# Designing an antibody against a helix-turn-helix regulator, one substitution at a time

The target is a helix-turn-helix transcriptional regulator from Comamonadaceae, a member of a broad class of DNA-binding proteins; the sequence may be only one domain of it. The binder is an antibody Fv, a VH paired with a VL.

Target: MTRERKSRSEAEAIGFHLQQARKACGYTLEDVQNRTGVNVGQLSRFEAGQFTFITDNLQKFMNLLQESNVPVERHPQLVQRFAALLDRSPQHKVAATALIAALECLQ

Starting binder: VH: EVQLVESGGGLVQPGGSLRLSCAASGFTFSDYNMNWVRQAPGKGLEWVSYITRNGASTYYADSVKGRFTISRDNAKNSLYLQMNSLRAEDTAVYYCARGDFLYTGFSWTYLFSYWGQGTLVTVSS VL: DIVMTQSPLSLPVTPGEPASISCRSSQSLLLSNGYNFLDWYLQKPGQSPQLLIYLASTRFSGVPDRFSGSGSGTDFTLKISRVEAEDVGVYYCMQNFRGYTFGQGTRLEIK

The predicted pose of the binder on its target:
Amino acid sequence: MTRERKSRSEAEAIGFHLQQARKACGYTLEDVQNRTGVNVGQLSRFEAGQFTFITDNLQKFMNLLQESNVPVERHPQLVQRFAALLDRSPQHKVAATALIAALECLQ
Amino acid sequence: EVQLVESGGGLVQPGGSLRLSCAASGFTFSDYNMNWVRQAPGKGLEWVSYITRNGASTYYADSVKGRFTISRDNAKNSLYLQMNSLRAEDTAVYYCARGDFLYTGFSWTYLFSYWGQGTLVTVSS
Amino acid sequence: DIVMTQSPLSLPVTPGEPASISCRSSQSLLLSNGYNFLDWYLQKPGQSPQLLIYLASTRFSGVPDRFSGSGSGTDFTLKISRVEAEDVGVYYCMQNFRGYTFGQGTRLEIK
Repeated sequence: MTRERKSRSEAEAIGFHLQQARKACGYTLEDVQNRTGVNVGQLSRFEAGQFTFITDNLQKFMNLLQESNVPVERHPQLVQRFAALLDRSPQHKVAATALIAALECLQ
Repeated sequence: EVQLVESGGGLVQPGGSLRLSCAASGFTFSDYNMNWVRQAPGKGLEWVSYITRNGASTYYADSVKGRFTISRDNAKNSLYLQMNSLRAEDTAVYYCARGDFLYTGFSWTYLFSYWGQGTLVTVSS
Repeated sequence: DIVMTQSPLSLPVTPGEPASISCRSSQSLLLSNGYNFLDWYLQKPGQSPQLLIYLASTRFSGVPDRFSGSGSGTDFTLKISRVEAEDVGVYYCMQNFRGYTFGQGTRLEIK
């Protein structure tokens, strides 16, 4: 699943981010095991950065965390693009606001 | 509008205790992880502690582990920091900050998106 | 531990002129997904910090487009294309590649 070898430094960073994201979801490692089938010992090693490639099991862990996070920014790419339009000019702000109002009328 | 208001700072002797509070409004508090970040007088910023949105997990800077306890009450939209065994080097303005996670493809970044006004803790004999 | 070093520590500028602030990390902040885990914060006089830039180059909501971030790996730059009086304050970089570490700050002042 991965096409690239991860350095020790990068694997440790990914592991740190995985642990932070898992904790943000409120999951124990056992919760993740129950949802992914990946063994607790292996999950713990992933969080410690003890891997060289993004394997299938590591990808299952990542996918669960992505899907289980309450979105802090729902649709962040789209929301960010919209915010940029609002700030680009007064004319863009007026147009974007009108677009939202029109969309709210759909049913 | 997002608002975070800290309180509970004050003067305390070394070895003493204080409990800081942060009242949140303008967003769904229980959807966000929360942080304490501190700034010693005339110095830079230092991250202190983090608590997950449901309160199940906590993380601390090494300088405060075992002495500080972060907690939250989602029904009251409030974040807390219990500070024990205070030392002179804990003297700082303490900010609460909202934490935002953003997925970046096989990784996440963590933003301190909004901050309160801060509350001053002075540890002096 | 990742050490974050900013330069200059003090930056006097004339309003309307550009400003540039450097941040260096002791280790690469670049992940193989192409993102650099480096954020910029501004603390205006008497105020709390505010987020300006995340992932090295992405402006946070509400941040004017005169602010831009660039750089990769260990060297990062925050630029202000035309400094305004409201831009005075202390600018901090922060890494979140592994842990959370702020730089020591750059005080931007009006001449």

Residues are numbered sequentially along each chain as shown, not by an antibody scheme. Every structure and binding outcome here is a model's prediction, not an experimental finding.

The site is mostly helical. One part of it offers small and greasy residues (I14, L18, A21, A24, M62, L65), with polar Q20 and Q66 close by. Another is charged: K6, E10 and E12. In the starting model, VH W108 covers much of the greasy part, while VL S32 hydrogen-bonds to K6 and E10 and VL R98 forms a salt bridge with E12. Each step below alters the current lead, which changes only when a variant is predicted to beat it.

## Step 1: VH Y to W at position 103

Could Y to W at position 103 of VH boost the binder's avidity for the target? No, it is predicted to weaken binding, and the current lead stays.

Y103 sits in CDR-H3, where it packs against the target's Q66 and hydrogen-bonds to it. The model gives no reliable placement for W103, so its contacts can't be read. Tryptophan is the larger side chain, and it may not fit where tyrosine did.

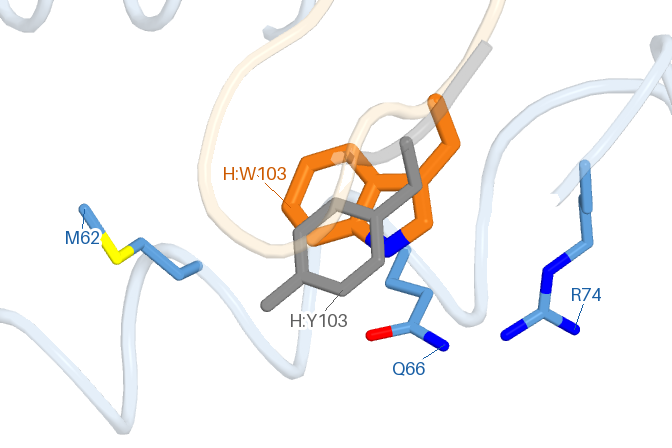
Close-up of VH Y to W at position 103, with target residues M62, Q66 and R74; the old side chain is gray, the new one orange and the target blue. Throughout, dashed lines are the polar contacts of just the one model drawn; the text goes by what most predictions agree on, which may be fewer bonds.

## Step 2: VH D to S at position 100 and S to G at position 107

What is the expected effect on binding of D to S at position 100 together with S to G at position 107, both in VH? Binding is expected to diminish, and by a large margin. The current lead is kept.

Both residues are in CDR-H3. D100 lies near the target's E73, a pairing of like charges, while S107 hydrogen-bonds to H17. The variant's pose is too uncertain to interpret. Glycine has no side chain to replace serine's hydroxyl, which may contribute to the loss, but the two substitutions came together and their shares can't be separated.

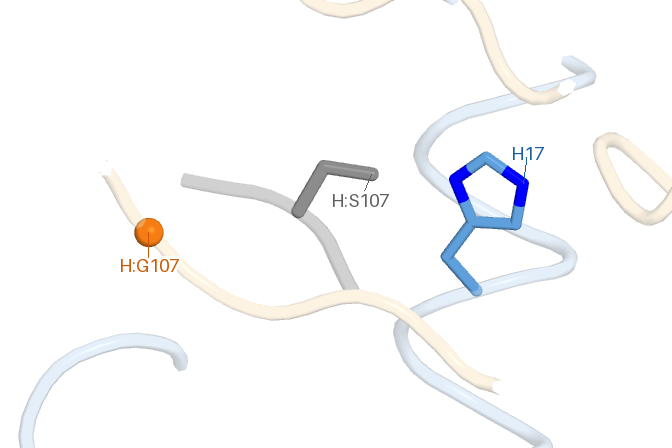
Close-up of VH S to G at position 107 beside target residue H17, with the variant laid onto the earlier design's pose.

## Step 3: VH D to N at position 100 and VL F to L at position 37

Were the binder to carry D to N at position 100 of VH and F to L at position 37 of VL, how would it fare against the current lead? It is predicted to do worse, so neither substitution is carried forward.

N100 removes the negative charge near E73. In CDR-L1, F37 packs against the target's H17, and leucine keeps the greasy character there but not the aromatic ring. Losing that ring could matter beside histidine. With no trustworthy pose for the pair, though, this step can't say which change is responsible.

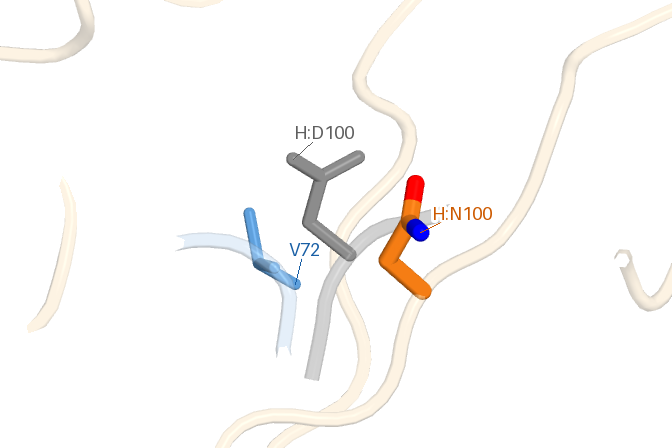
Close-up of VH D to N at position 100, with target residue V72.

## Step 4: VH S to D at position 107

Does S to D at position 107 of VH raise, lower or preserve binding to the target? It is predicted to lower it, and S107 stays in the current lead.

Here the hydrogen bond between S107 and the target's H17 is tested alone. Aspartate could also hydrogen-bond, but it is larger and negatively charged. That extra size or charge may suit the spot poorly; the variant's contacts are too poorly resolved to tell.

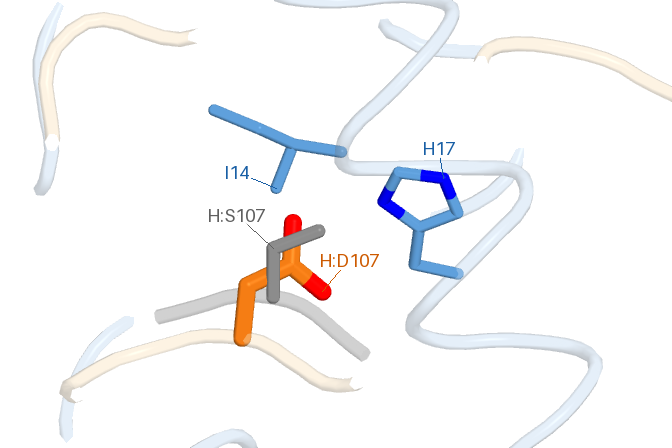
Close-up of VH S to D at position 107, with target residues I14 and H17.

## Step 5: VH N to M at position 33 and T to S at position 52

Do N to M at position 33 and T to S at position 52, both in VH, improve binding to the target? Yes, the model predicts a clear improvement, and the pair joins the current lead.

N33, in CDR-H1, has only slight contact with the target's A24, whereas M33 packs firmly against it. In CDR-H2, T52 packs on K23, and the smaller S52 makes only light contact with K23, A24 and G26. The likelier source of the gain is a greasy side chain meeting a small greasy residue, but the two changes were never tested apart.

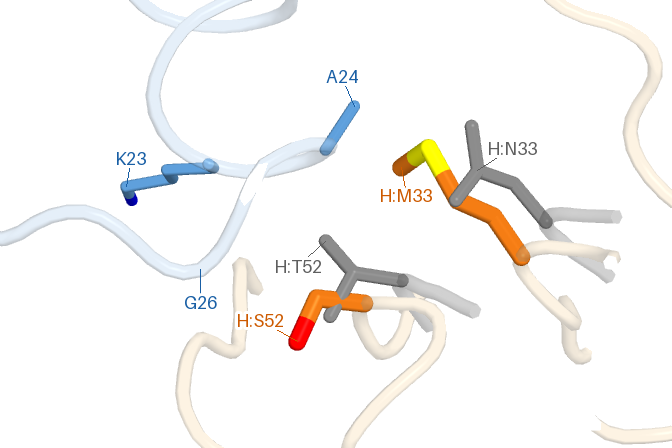
Close-up of VH N to M at position 33 and T to S at position 52, with target residues K23, A24 and G26.

## Step 6: VL G to N at position 99

G to N at position 99 of VL: good idea or bad idea for binding? A good idea, by the model's reckoning: predicted affinity rises, and N99 enters the current lead.

The contacts don't explain why. Position 99 is in CDR-L3 at the edge of the target's F16, and glycine and asparagine both touch that residue only lightly.

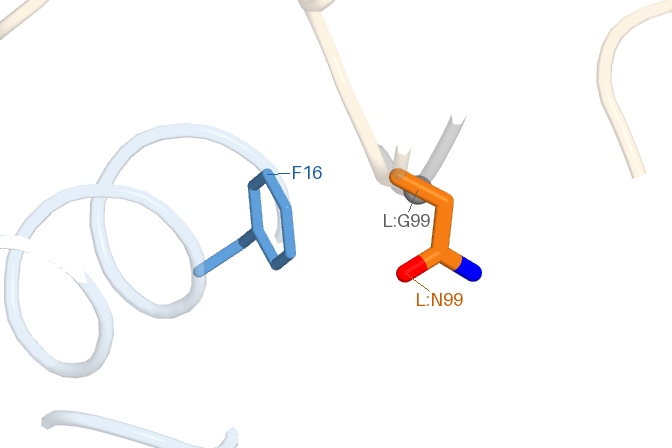
Close-up of VL G to N at position 99, with target residue F16.

## Step 7: VH F to E at position 101

Could F to E at position 101 of VH boost the binder's avidity? No, binding is predicted to fall severely, and F101 stays.

In CDR-H3, F101 packs against the target's Q20, A21 and A24. E101 gives up all three and packs on N69 instead. Elsewhere, W108 of VH loses H17 and Y100 of VL loses F16, while Y110 of VH gains A24. A charged side chain is probably a poor match for a surface that includes two alanines.

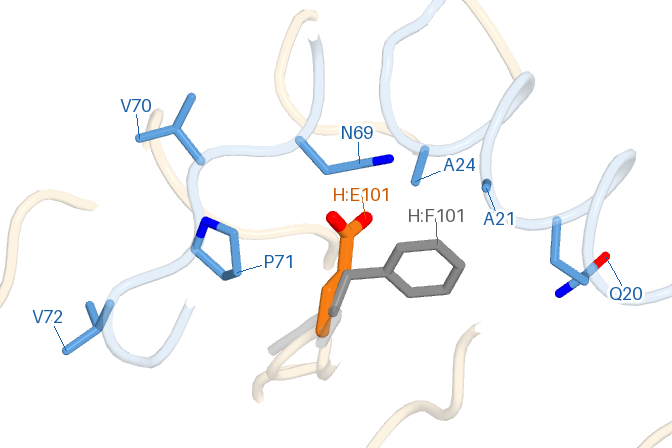
Close-up of VH F to E at position 101, with target residues Q20, A21, A24 and N69 to V72.

## Step 8: VH F to V at position 106

What is the expected effect of F to V at position 106 of VH on binding? Essentially none, so the current lead keeps its phenylalanine.

F106, also in CDR-H3, packs on the target's I14 and M62. The smaller V106 only grazes M62. Valine is still greasy, which may be enough to offset the lost contact.

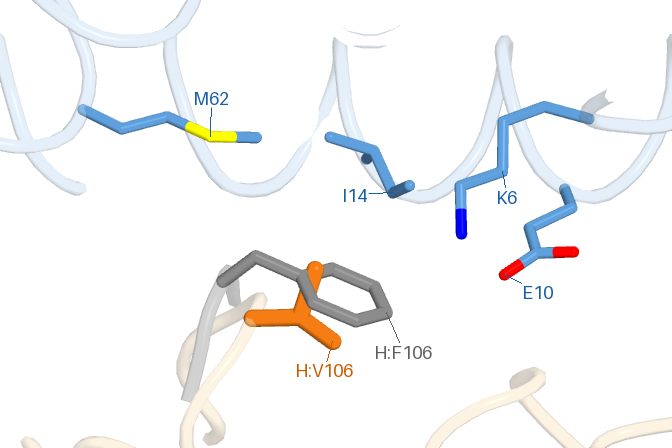
Close-up of VH F to V at position 106, with target residues K6, E10, I14 and M62.

## Step 9: VH Y to N at position 103

Were the binder to carry Y to N at position 103 of VH, how would it fare against the current lead? It is predicted to do much worse, and Y103 remains.

This is the Q66 contact from step 1, now with a small polar residue in place of a large aromatic one. Asparagine can hydrogen-bond but has far less surface to pack with, a plausible cause of the drop. Its pose is not dependable enough to check.

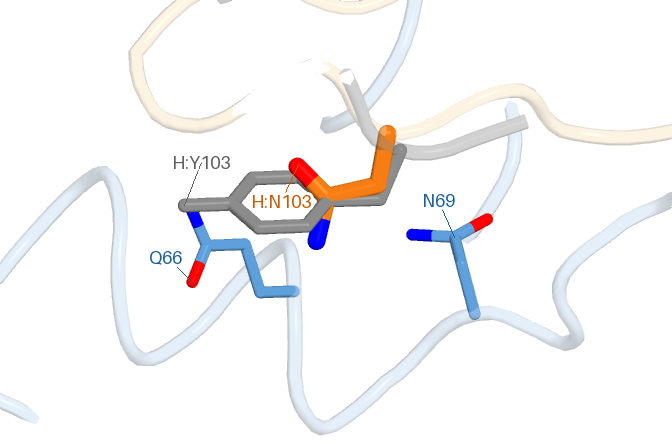
Close-up of VH Y to N at position 103, with target residues Q66 and N69.

## Step 10: VL F to L at position 37

Does F to L at position 37 of VL, now on its own, raise, lower or preserve binding? It is predicted to lower it, so F37 stays.

L37 still packs on the target's H17, but VH loses other contacts: the Y103 hydrogen bond to Q66, and both the S107 hydrogen bond and the W108 packing at H17. New contacts from VH D100 to V72 and from VL Y54 to E73 don't appear to compensate. An aromatic ring seems to suit H17 better than leucine does. This substitution may therefore account for some of the loss in step 3, while the role of D100 stays open.

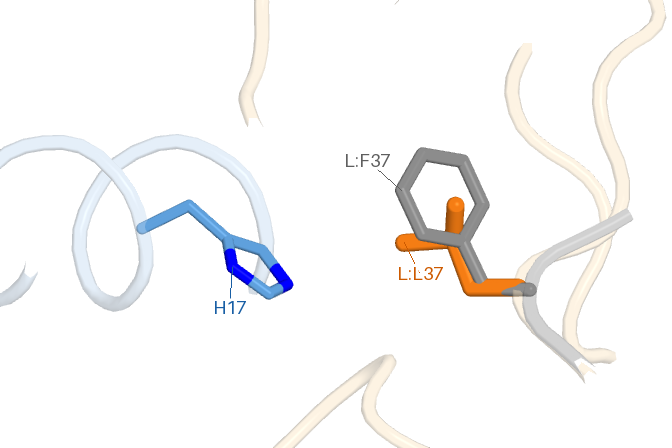
Close-up of VL F to L at position 37, with target residue H17.

## Step 11: VH F to L at position 101

Does F to L at position 101 of VH improve binding to the target? Yes, and the predicted gain is large. L101 becomes part of the current lead.

L101 keeps the packing on the target's Q20 and A21 and swaps A24 for N69. Around it in VH, R53 gains C25 and Y110 gains Q20, while Y50 loses its packing and hydrogen bond at Q20 and W108 loses H17. The spot seems to want a greasy side chain, as step 7 also suggests, and a compact one may fit better than a ring.

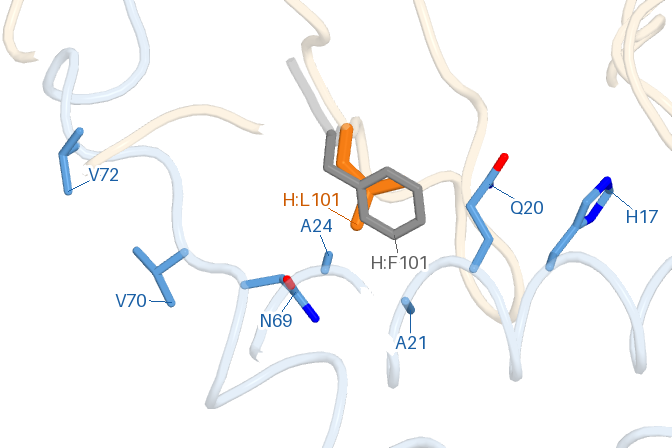
Close-up of VH F to L at position 101, with target residues H17, Q20, A21, A24, N69, V70 and V72.

## Step 12: VL F to Y at position 97

F to Y at position 97 of VL: good idea or bad idea? Neither, really; predicted binding holds steady, and the current lead is unchanged.

Both residues pack on the target's A13 from CDR-L3, and both hydrogen-bond to H17 through their own backbone, which the substitution leaves alone. VL Q27 gains a hydrogen bond to S9, with no visible benefit. The added hydroxyl seems merely tolerated.

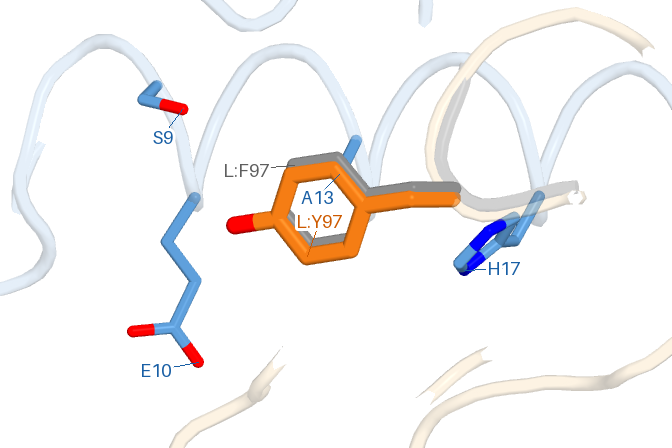
Close-up of VL F to Y at position 97, with target residues S9, E10, A13 and H17.

## Step 13: VH Y to I at position 59 and VL Y to F at position 100

Could Y to I at position 59 of VH, paired with Y to F at position 100 of VL, boost avidity? No, the pair is predicted to weaken binding, and both tyrosines stay.

Each tyrosine packs on the target's F16, and Y100 also hydrogen-bonds to Q20. I59 shifts to K23, while F100 lacks the hydroxyl and only brushes F16 and Q20. VH Y50 and R53 also rearrange around K23, A24 and C25. Weaker aromatic contact with F16 may be to blame, though the two changes can't be told apart.

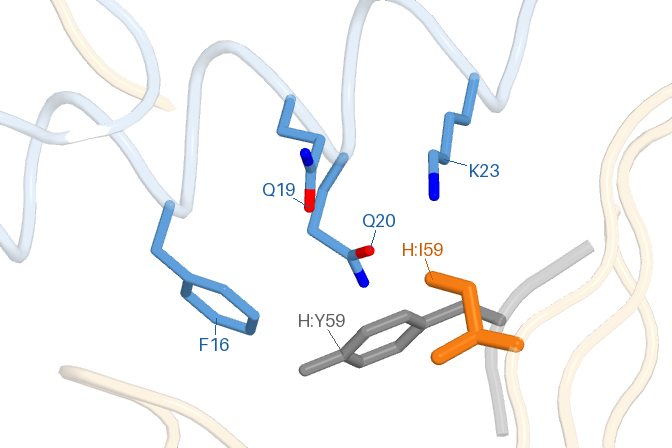
Close-up of VH Y to I at position 59, with target residues F16, Q19, Q20 and K23.

## Step 14: VH Y to Q at position 103

What is the expected effect of Y to Q at position 103 of VH? No real change in predicted binding, so Y103 is retained.

In the current lead, Y103 packs on the target's Q66 without the earlier hydrogen bond, and Q103 packs there too. VH W108 regains H17, while VL loses the L31 packing on I14 and the N96 backbone hydrogen bond to H17. Glutamine is longer than asparagine, which may be why it holds the contact, although step 9 was run on an earlier lead.

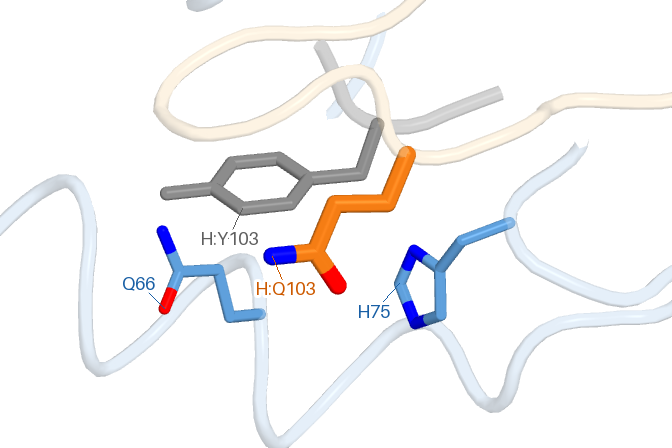
Close-up of VH Y to Q at position 103, with target residues Q66 and H75.

## The final design

The best design overall is the lead from step 11. It carries N33M, T52S and F101L in VH and G99N in VL, and is predicted to bind far better than the starting binder.

Final binder: VH: EVQLVESGGGLVQPGGSLRLSCAASGFTFSDYMMNWVRQAPGKGLEWVSYISRNGASTYYADSVKGRFTISRDNAKNSLYLQMNSLRAEDTAVYYCARGDLLYTGFSWTYLFSYWGQGTLVTVSS VL: DIVMTQSPLSLPVTPGEPASISCRSSQSLLLSNGYNFLDWYLQKPGQSPQLLIYLASTRFSGVPDRFSGSGSGTDFTLKISRVEAEDVGVYYCMQNFRNYTFGQGTRLEIK

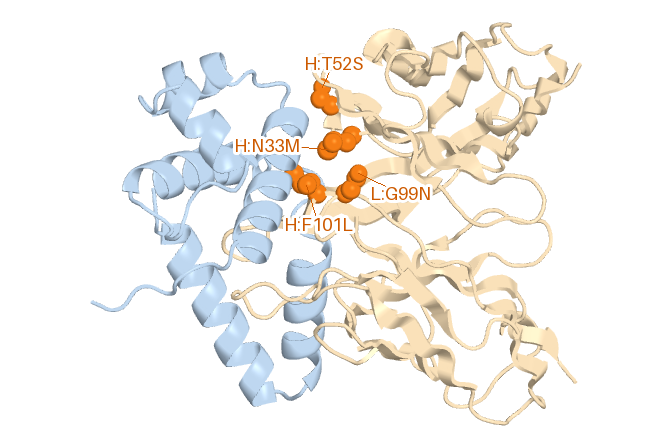
The whole final complex, with the target pale blue, the binder pale orange and the side chains that differ from the start shown as orange spheres.

## What this target wants from a binder

The predictions favor a greasy, uncharged side chain at VH position 101, facing Q20 and A21: leucine over phenylalanine, and never glutamate. Methionine at VH position 33 looks useful against A24, though it was tested only alongside S52. At VH position 106, phenylalanine and valine are predicted to do about equally well.

Near Q66, VH position 103 accepts tyrosine or, in the later lead, glutamine; tryptophan and asparagine are best avoided. VH position 107 favors serine, with its small hydroxyl near H17, over aspartate and probably over glycine.

In VL, position 37 calls for phenylalanine against H17, while position 97 takes either phenylalanine or tyrosine. The tyrosines at VH 59 and VL 100 are worth keeping near F16, though only their joint replacement was tested. Asparagine at VL 99 is predicted to help, for reasons the contacts don't reveal. VL S32 and R98, which engage K6, E10 and E12, were never varied; they keep those contacts in the final model and are sensible to leave alone.